# Fitting a nanobody to a DUF3168 protein

The surface this nanobody covers is built from two helices and their neighboring loops, where small hydrophobic side chains lie among a few polar and acidic ones. It belongs to a DUF3168 domain-containing protein from Actinomyces.

Target sequence: MTATPRAVDAKEILLTWLTDQVSVPVVSTRPDNKDAPATFVRLLLTGGTGRHDRALHTTQLTIDSYAPTTAAAVELALAVDAAVHGAVAGLSPVVRVSGTSPSESPDPDTTSARATATYQITTRLLT

Starting nanobody: EVQLVESGGGLVQAGGSLRLFCAASGFDISTYITAWLRQAPGKRREWVALIFSGGPTSYADSVKDRFTISRDNAKNTVSLQMNSLKPEDTAIYFCARSSSKEQTLWGQGTQVTVSS

Residues are numbered sequentially along each chain, not by an antibody scheme. At the start, the binder's CDR1 and CDR2 loops meet the target helix around Glu75, and CDR2 also reaches target Thr39 and Pro68. CDR3 touches target Leu78 and Gln21, while the binder's framework Trp47 rests on target Pro25.

Each round is compared with the template, the best design so far. All structures and outcomes here are a model's predictions, and none comes from an experiment.

## Round 1: K101R

K101R, in CDR3, is predicted to be beneficial. Neither lysine nor arginine makes a lasting contact with the target, and both are positively charged, so the contacts do not explain the gain. Arg101 joins the template.

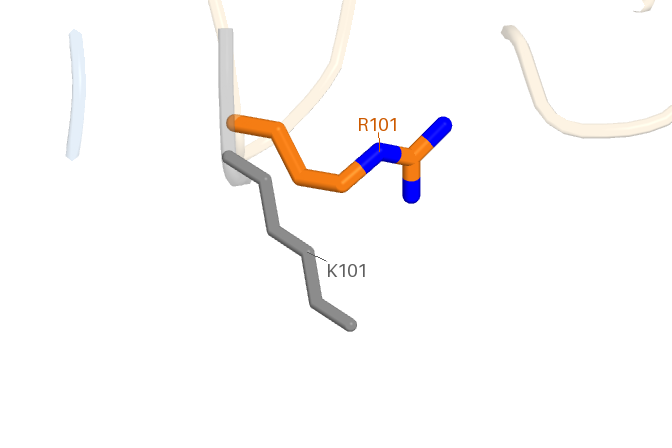
K101R, with the old side chain gray and the new one orange; target residues, blue in other close-ups, are too distant to appear. Each close-up shows one of several predicted models, with close polar atoms joined by dashes; some don't hold up in repeat predictions, and the text doesn't count them.

## Round 2: Y32K, S100Y, T104L

Together, Y32K, S100Y and T104L are predicted to be strongly deleterious. In the template, CDR1 Tyr32 grazes target Glu75, Ser100 lies against target Leu78, and Thr104 hydrogen-bonds to the backbone of target Gln21. The variant cannot be placed reliably. Leucine lacks threonine's hydroxyl and tyrosine is much bulkier than serine, so either may contribute. The template stays.

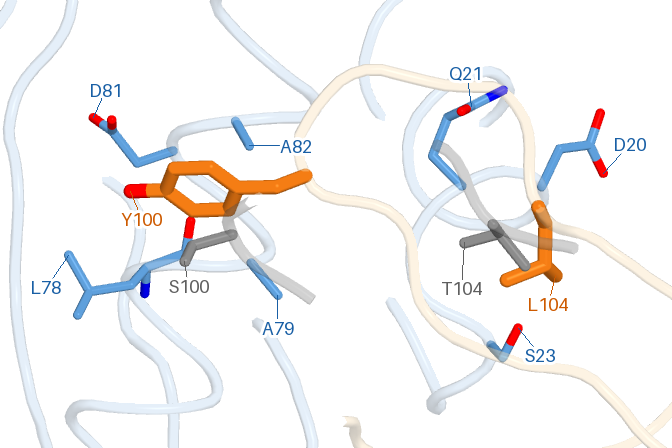
T104L and S100Y, overlaid on the template's pose near target Gln21, Leu78 and Ala82.

## Round 3: L50F, F52L, S53D

The CDR2 changes L50F, F52L and S53D are predicted to destabilize the complex greatly. Binder Leu50 touches target Val24 and Thr39, Phe52 covers a patch around target Ala67 and Ala72, and Ser53 hydrogen-bonds to target Glu75. No dependable pose remains, and the changes are dropped. Aspartate may repel Glu75, and moving the aromatic ring may spoil the fit.

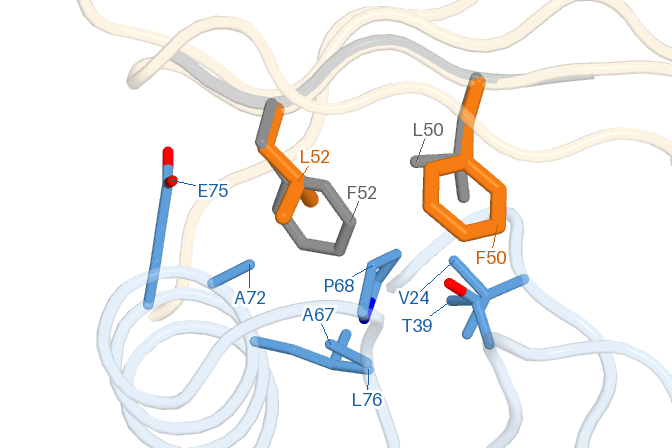
F52L and L50F, overlaid on the template's pose near target Val24, Thr39, Ala72 and Glu75.

## Round 4: S100I

With S100I alone, the nanobody is predicted to bind much worse. Binder Ser100 sits against target Leu78, seemingly a natural partner for isoleucine, yet the variant's placement becomes uncertain. A branched side chain may not fit this part of CDR3, even beside a hydrophobic neighbor. Serine stays.

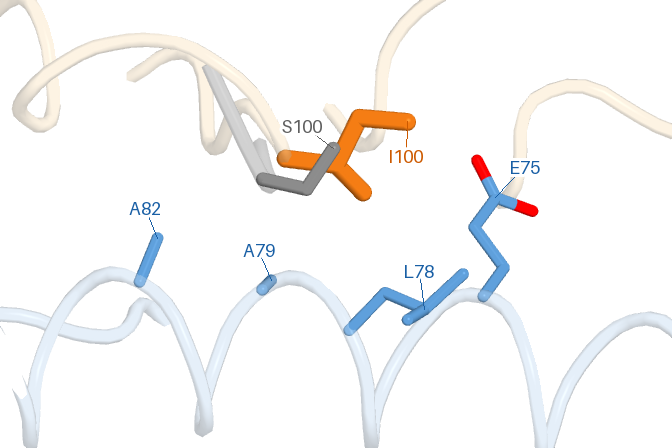
S100I beside target Glu75, Leu78, Ala79 and Ala82.

## Round 5: S53R, T104D

Pairing S53R with T104D is predicted to be highly deleterious. Both changes remove binder hydroxyls that form hydrogen bonds, to target Glu75 and the Gln21 backbone respectively. Arginine could in principle pair with glutamate, but no trustworthy pose supports that. Charged aspartate cannot donate a hydrogen bond, which may add to the loss. Neither change is kept.

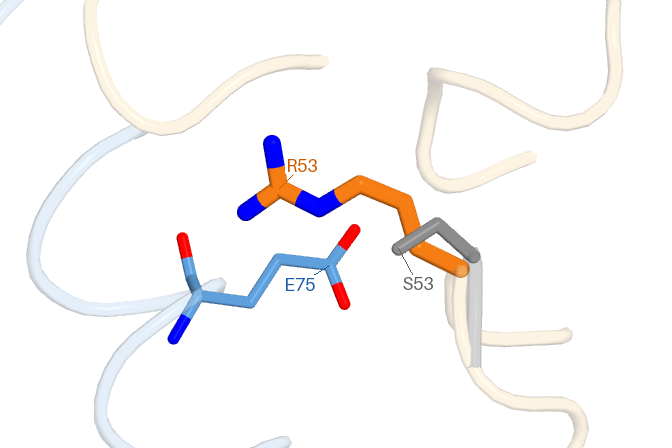
S53R, overlaid on the template's pose beside target Glu75.

## Round 6: S99G, S100G

S99G and S100G are predicted to destabilize the complex severely. Binder Ser99 only brushes target Ala79 and Ala82, while Ser100 meets target Leu78. The variant has no well-defined position, perhaps because consecutive glycines leave CDR3 too flexible. The template keeps both serines.

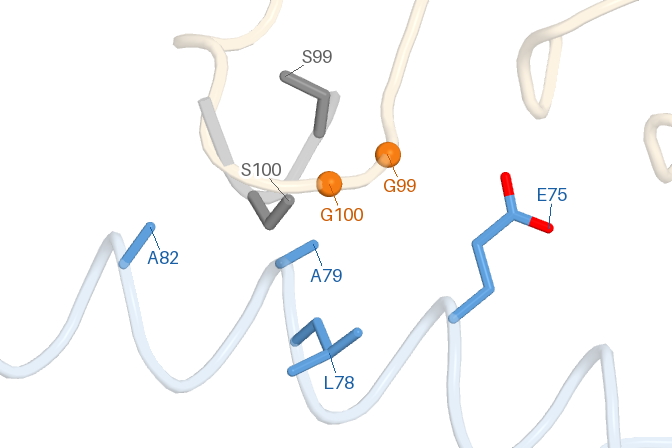
S99G and S100G near target Leu78, Ala79 and Ala82.

## Round 7: S58L, S99V

The variant carrying S58L and S99V is predicted to bind far worse. Leucine cannot reproduce the hydrogen bond from CDR2 Ser58 to target Thr39, and valine adds branching where Ser99 skims target Ala79 and Ala82. Either could explain why no convincing arrangement emerges. Both changes are discarded.

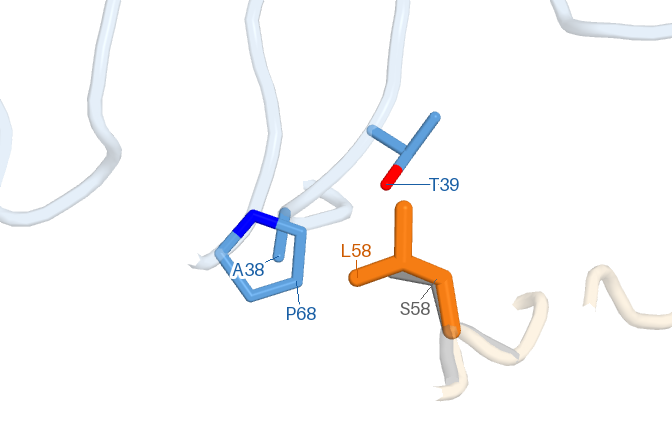
S58L, overlaid on the template's pose near target Ala38, Thr39 and Pro68.

## Round 8: P56V, S98L, E102D

Together, P56V, S98L and E102D are predicted to stabilize the complex. In CDR2, Pro56 only grazes target Thr69, whereas Val56 rests against target Pro68. In CDR3, Leu98 gives up serine's hydrogen bond to the backbone of target Val22, but still touches that residue and now reaches Ala79. Binder position 102 has no stable contact before or after.

Elsewhere, binder Trp47 gains target Val24, while Ile33 loses target Leu76 and Phe52 loses target Thr39. Better hydrophobic packing plausibly outweighs the losses, though no single change can be credited. All three enter the template.

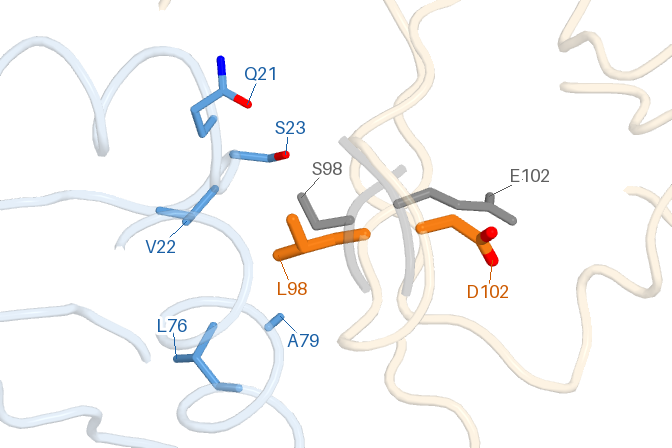
S98L and E102D, with target Val22, Leu76 and Ala79.

## Round 9: L50Q, S53T

L50Q with S53T is predicted to be strongly deleterious. Glutamine puts a polar amide where binder Leu50 leans on target Thr39. Threonine keeps a hydroxyl like the one Ser53 offers target Glu75, and adds a methyl group. The variant's pose is too uncertain to show which matters, and the template is unchanged.

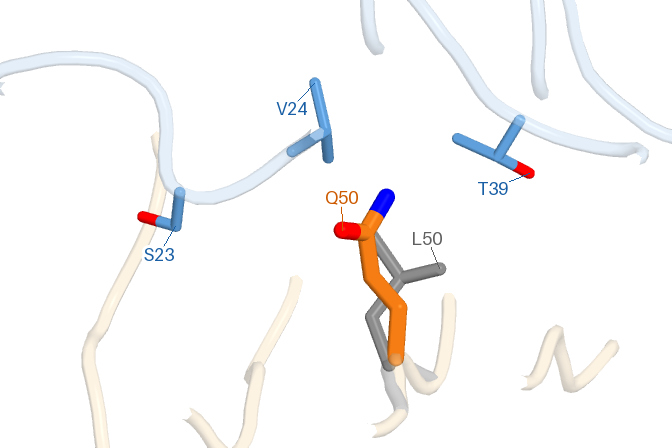
L50Q, overlaid on the template's pose near target Ser23, Val24 and Thr39.

## Round 10: S53I, S99P

With S53I and S99P, the nanobody is predicted to bind better. Binder Ile53 keeps the backbone hydrogen bond to target Glu75 and replaces the side-chain bond with packing, a reminder that glutamate also has nonpolar carbons. Pro99 lightly touches target Gln21 and Ala83 as well as Ala79 and Ala82, and its ring may steady CDR3.

Binder Gly54 gains a backbone hydrogen bond to target Glu75, Val56 reaches target Ala72, and Thr104 adds a bond to the side chain of target Gln21. Binder Leu50 loses target Thr39. The gain belongs to the pair, and both changes are carried forward.

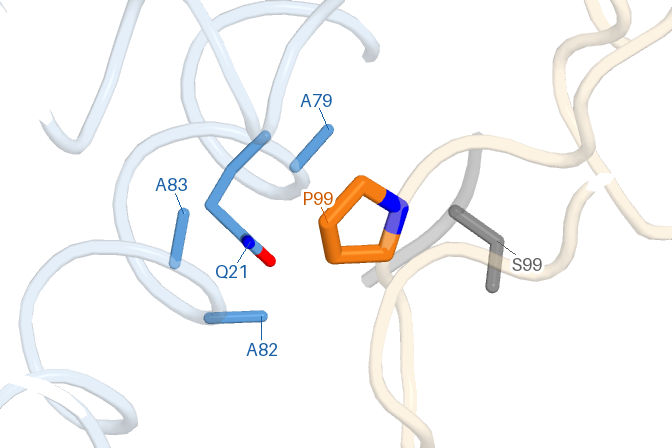
S99P near target Gln21, Ala79, Ala82 and Ala83.

## Round 11: I53R, G54R

I53R and G54R are predicted to destabilize the complex greatly. Binder Ile53 and Gly54 hold target Glu75 through their backbones, but neither arginine finds a lasting partner despite the complementary charge. The nanobody shifts, losing the contacts of Val56 with target Ala72 and Leu98 with target Val22, and Thr104's bond to the target Gln21 side chain. The arginines may be too bulky together, and are not kept.

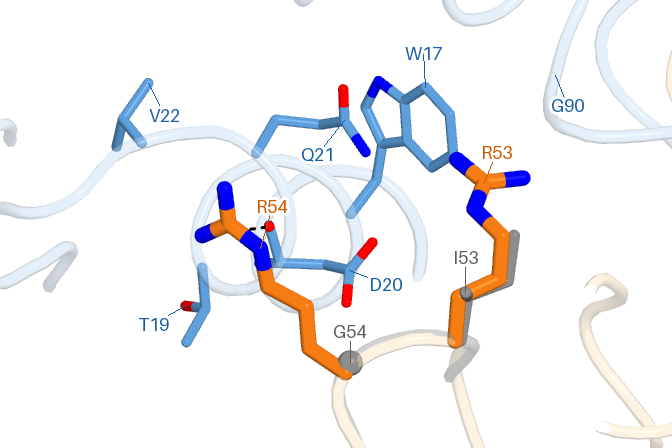
I53R and G54R, with the old binder overlaid on the new pose near target Trp17, Asp20 and Gln21.

## Round 12: F52W

On its own, F52W is predicted to be highly deleterious. Binder Phe52 fits against target Ala67, Ala72 and Glu75, whereas the tryptophan variant cannot be positioned with confidence. Both residues are aromatic, so the site probably discriminates by size and shape. Phenylalanine stays.

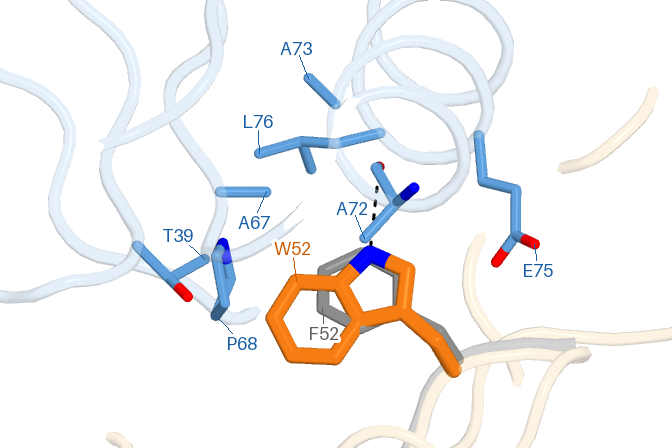
F52W among target Thr39, Ala67, Ala72, Glu75 and Leu76.

## Round 13: I33V, F52M, G54Y

A design combining I33V, F52M and G54Y is predicted to bind much worse. All three binder positions contact target Glu75 in the template, and the variant lacks a reliable pose. Valine shortens the CDR1 side chain, methionine removes a flat ring, and tyrosine may distort a turn that glycine allows. These effects cannot be separated, and the template stands.

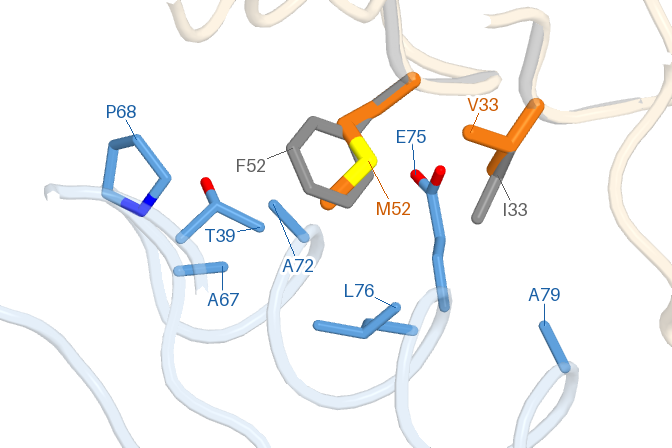
F52M and I33V, overlaid on the template's pose near target Ala67, Ala72 and Glu75.

## Round 14: S58A, P99A

S58A and P99A are predicted to be strongly deleterious. Binder Ala58 loses the hydrogen bond to target Thr39 and merely brushes Thr39 and Pro68. Ala99 keeps proline's light contacts, yet Thr104 loses its bond to the target Gln21 side chain. The missing hydroxyl, a looser CDR3 or both may be responsible. Neither alanine is adopted.

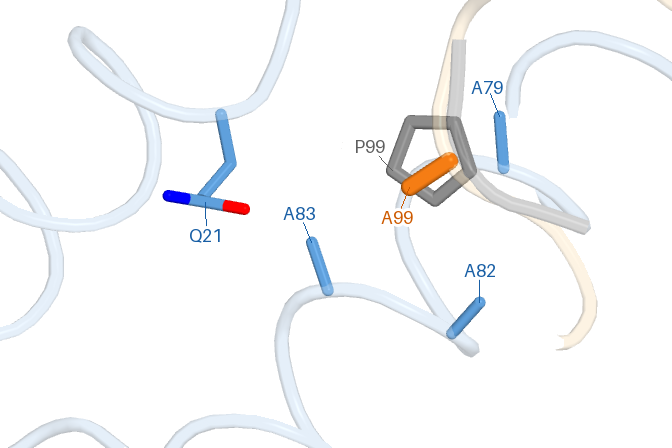
P99A near target Gln21, Ala79, Ala82 and Ala83.

## Round 15: L98G, T104G

L98G plus T104G is predicted to destabilize the complex severely. Binder Leu98 spans target Val22 and Ala79, and Thr104 hydrogen-bonds to target Gln21. Neither glycine holds a contact, and binder Val56 also loses target Ala72. Removing these side chains probably strips CDR3 of its anchors, so the template is retained.

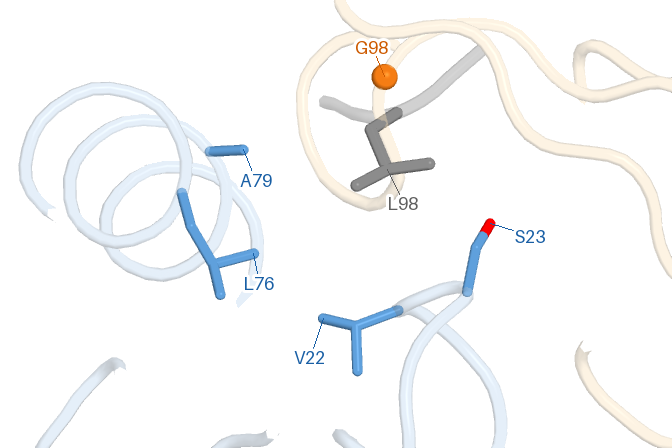
L98G near target Val22, Ser23, Leu76 and Ala79.

## The resulting design

The best design is the template from round 10, carrying S53I, P56V, S98L, S99P, K101R and E102D. It is predicted to bind far better than the starting nanobody, and its interface is modelled with confidence.

Final nanobody: EVQLVESGGGLVQAGGSLRLFCAASGFDISTYITAWLRQAPGKRREWVALIFIGGVTSYADSVKDRFTISRDNAKNTVSLQMNSLKPEDTAIYFCARLPSRDQTLWGQGTQVTVSS

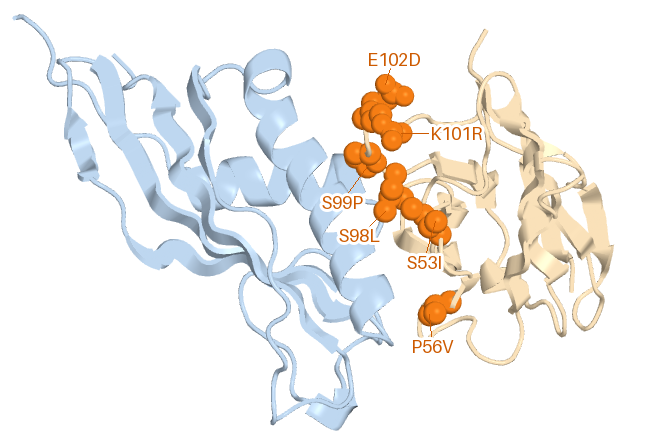
The final complex, with the target pale blue, the binder pale orange and the changed side chains as orange spheres.

## What this target wants

The predictions favor a binder that surrounds target Glu75 with backbone hydrogen bonds from positions 53 and 54 and with nonpolar packing from Ile33, Phe52 and Ile53. Phenylalanine is preferred over tryptophan at 52, against target Ala67 and Ala72.

Around this center, they favor aliphatic side chains at binder 56, for target Pro68 and Ala72, and at 98, for target Val22 and Ala79. The binder's framework Leu37 and Trp47 cover the target loop from Ser23 to Pro25. Small hydroxyl residues suit binder 58 and 104, facing target Thr39 and Gln21, and the favored CDR3 has proline at 99 and serine at 100.

The clearest changes to avoid are F52W and S100I, each tested alone. Charged residues at 53, new glycines in CDR3 and loss of the hydroxyl at 58 or 104 are also disfavored in the predictions, though that evidence comes only from combined changes.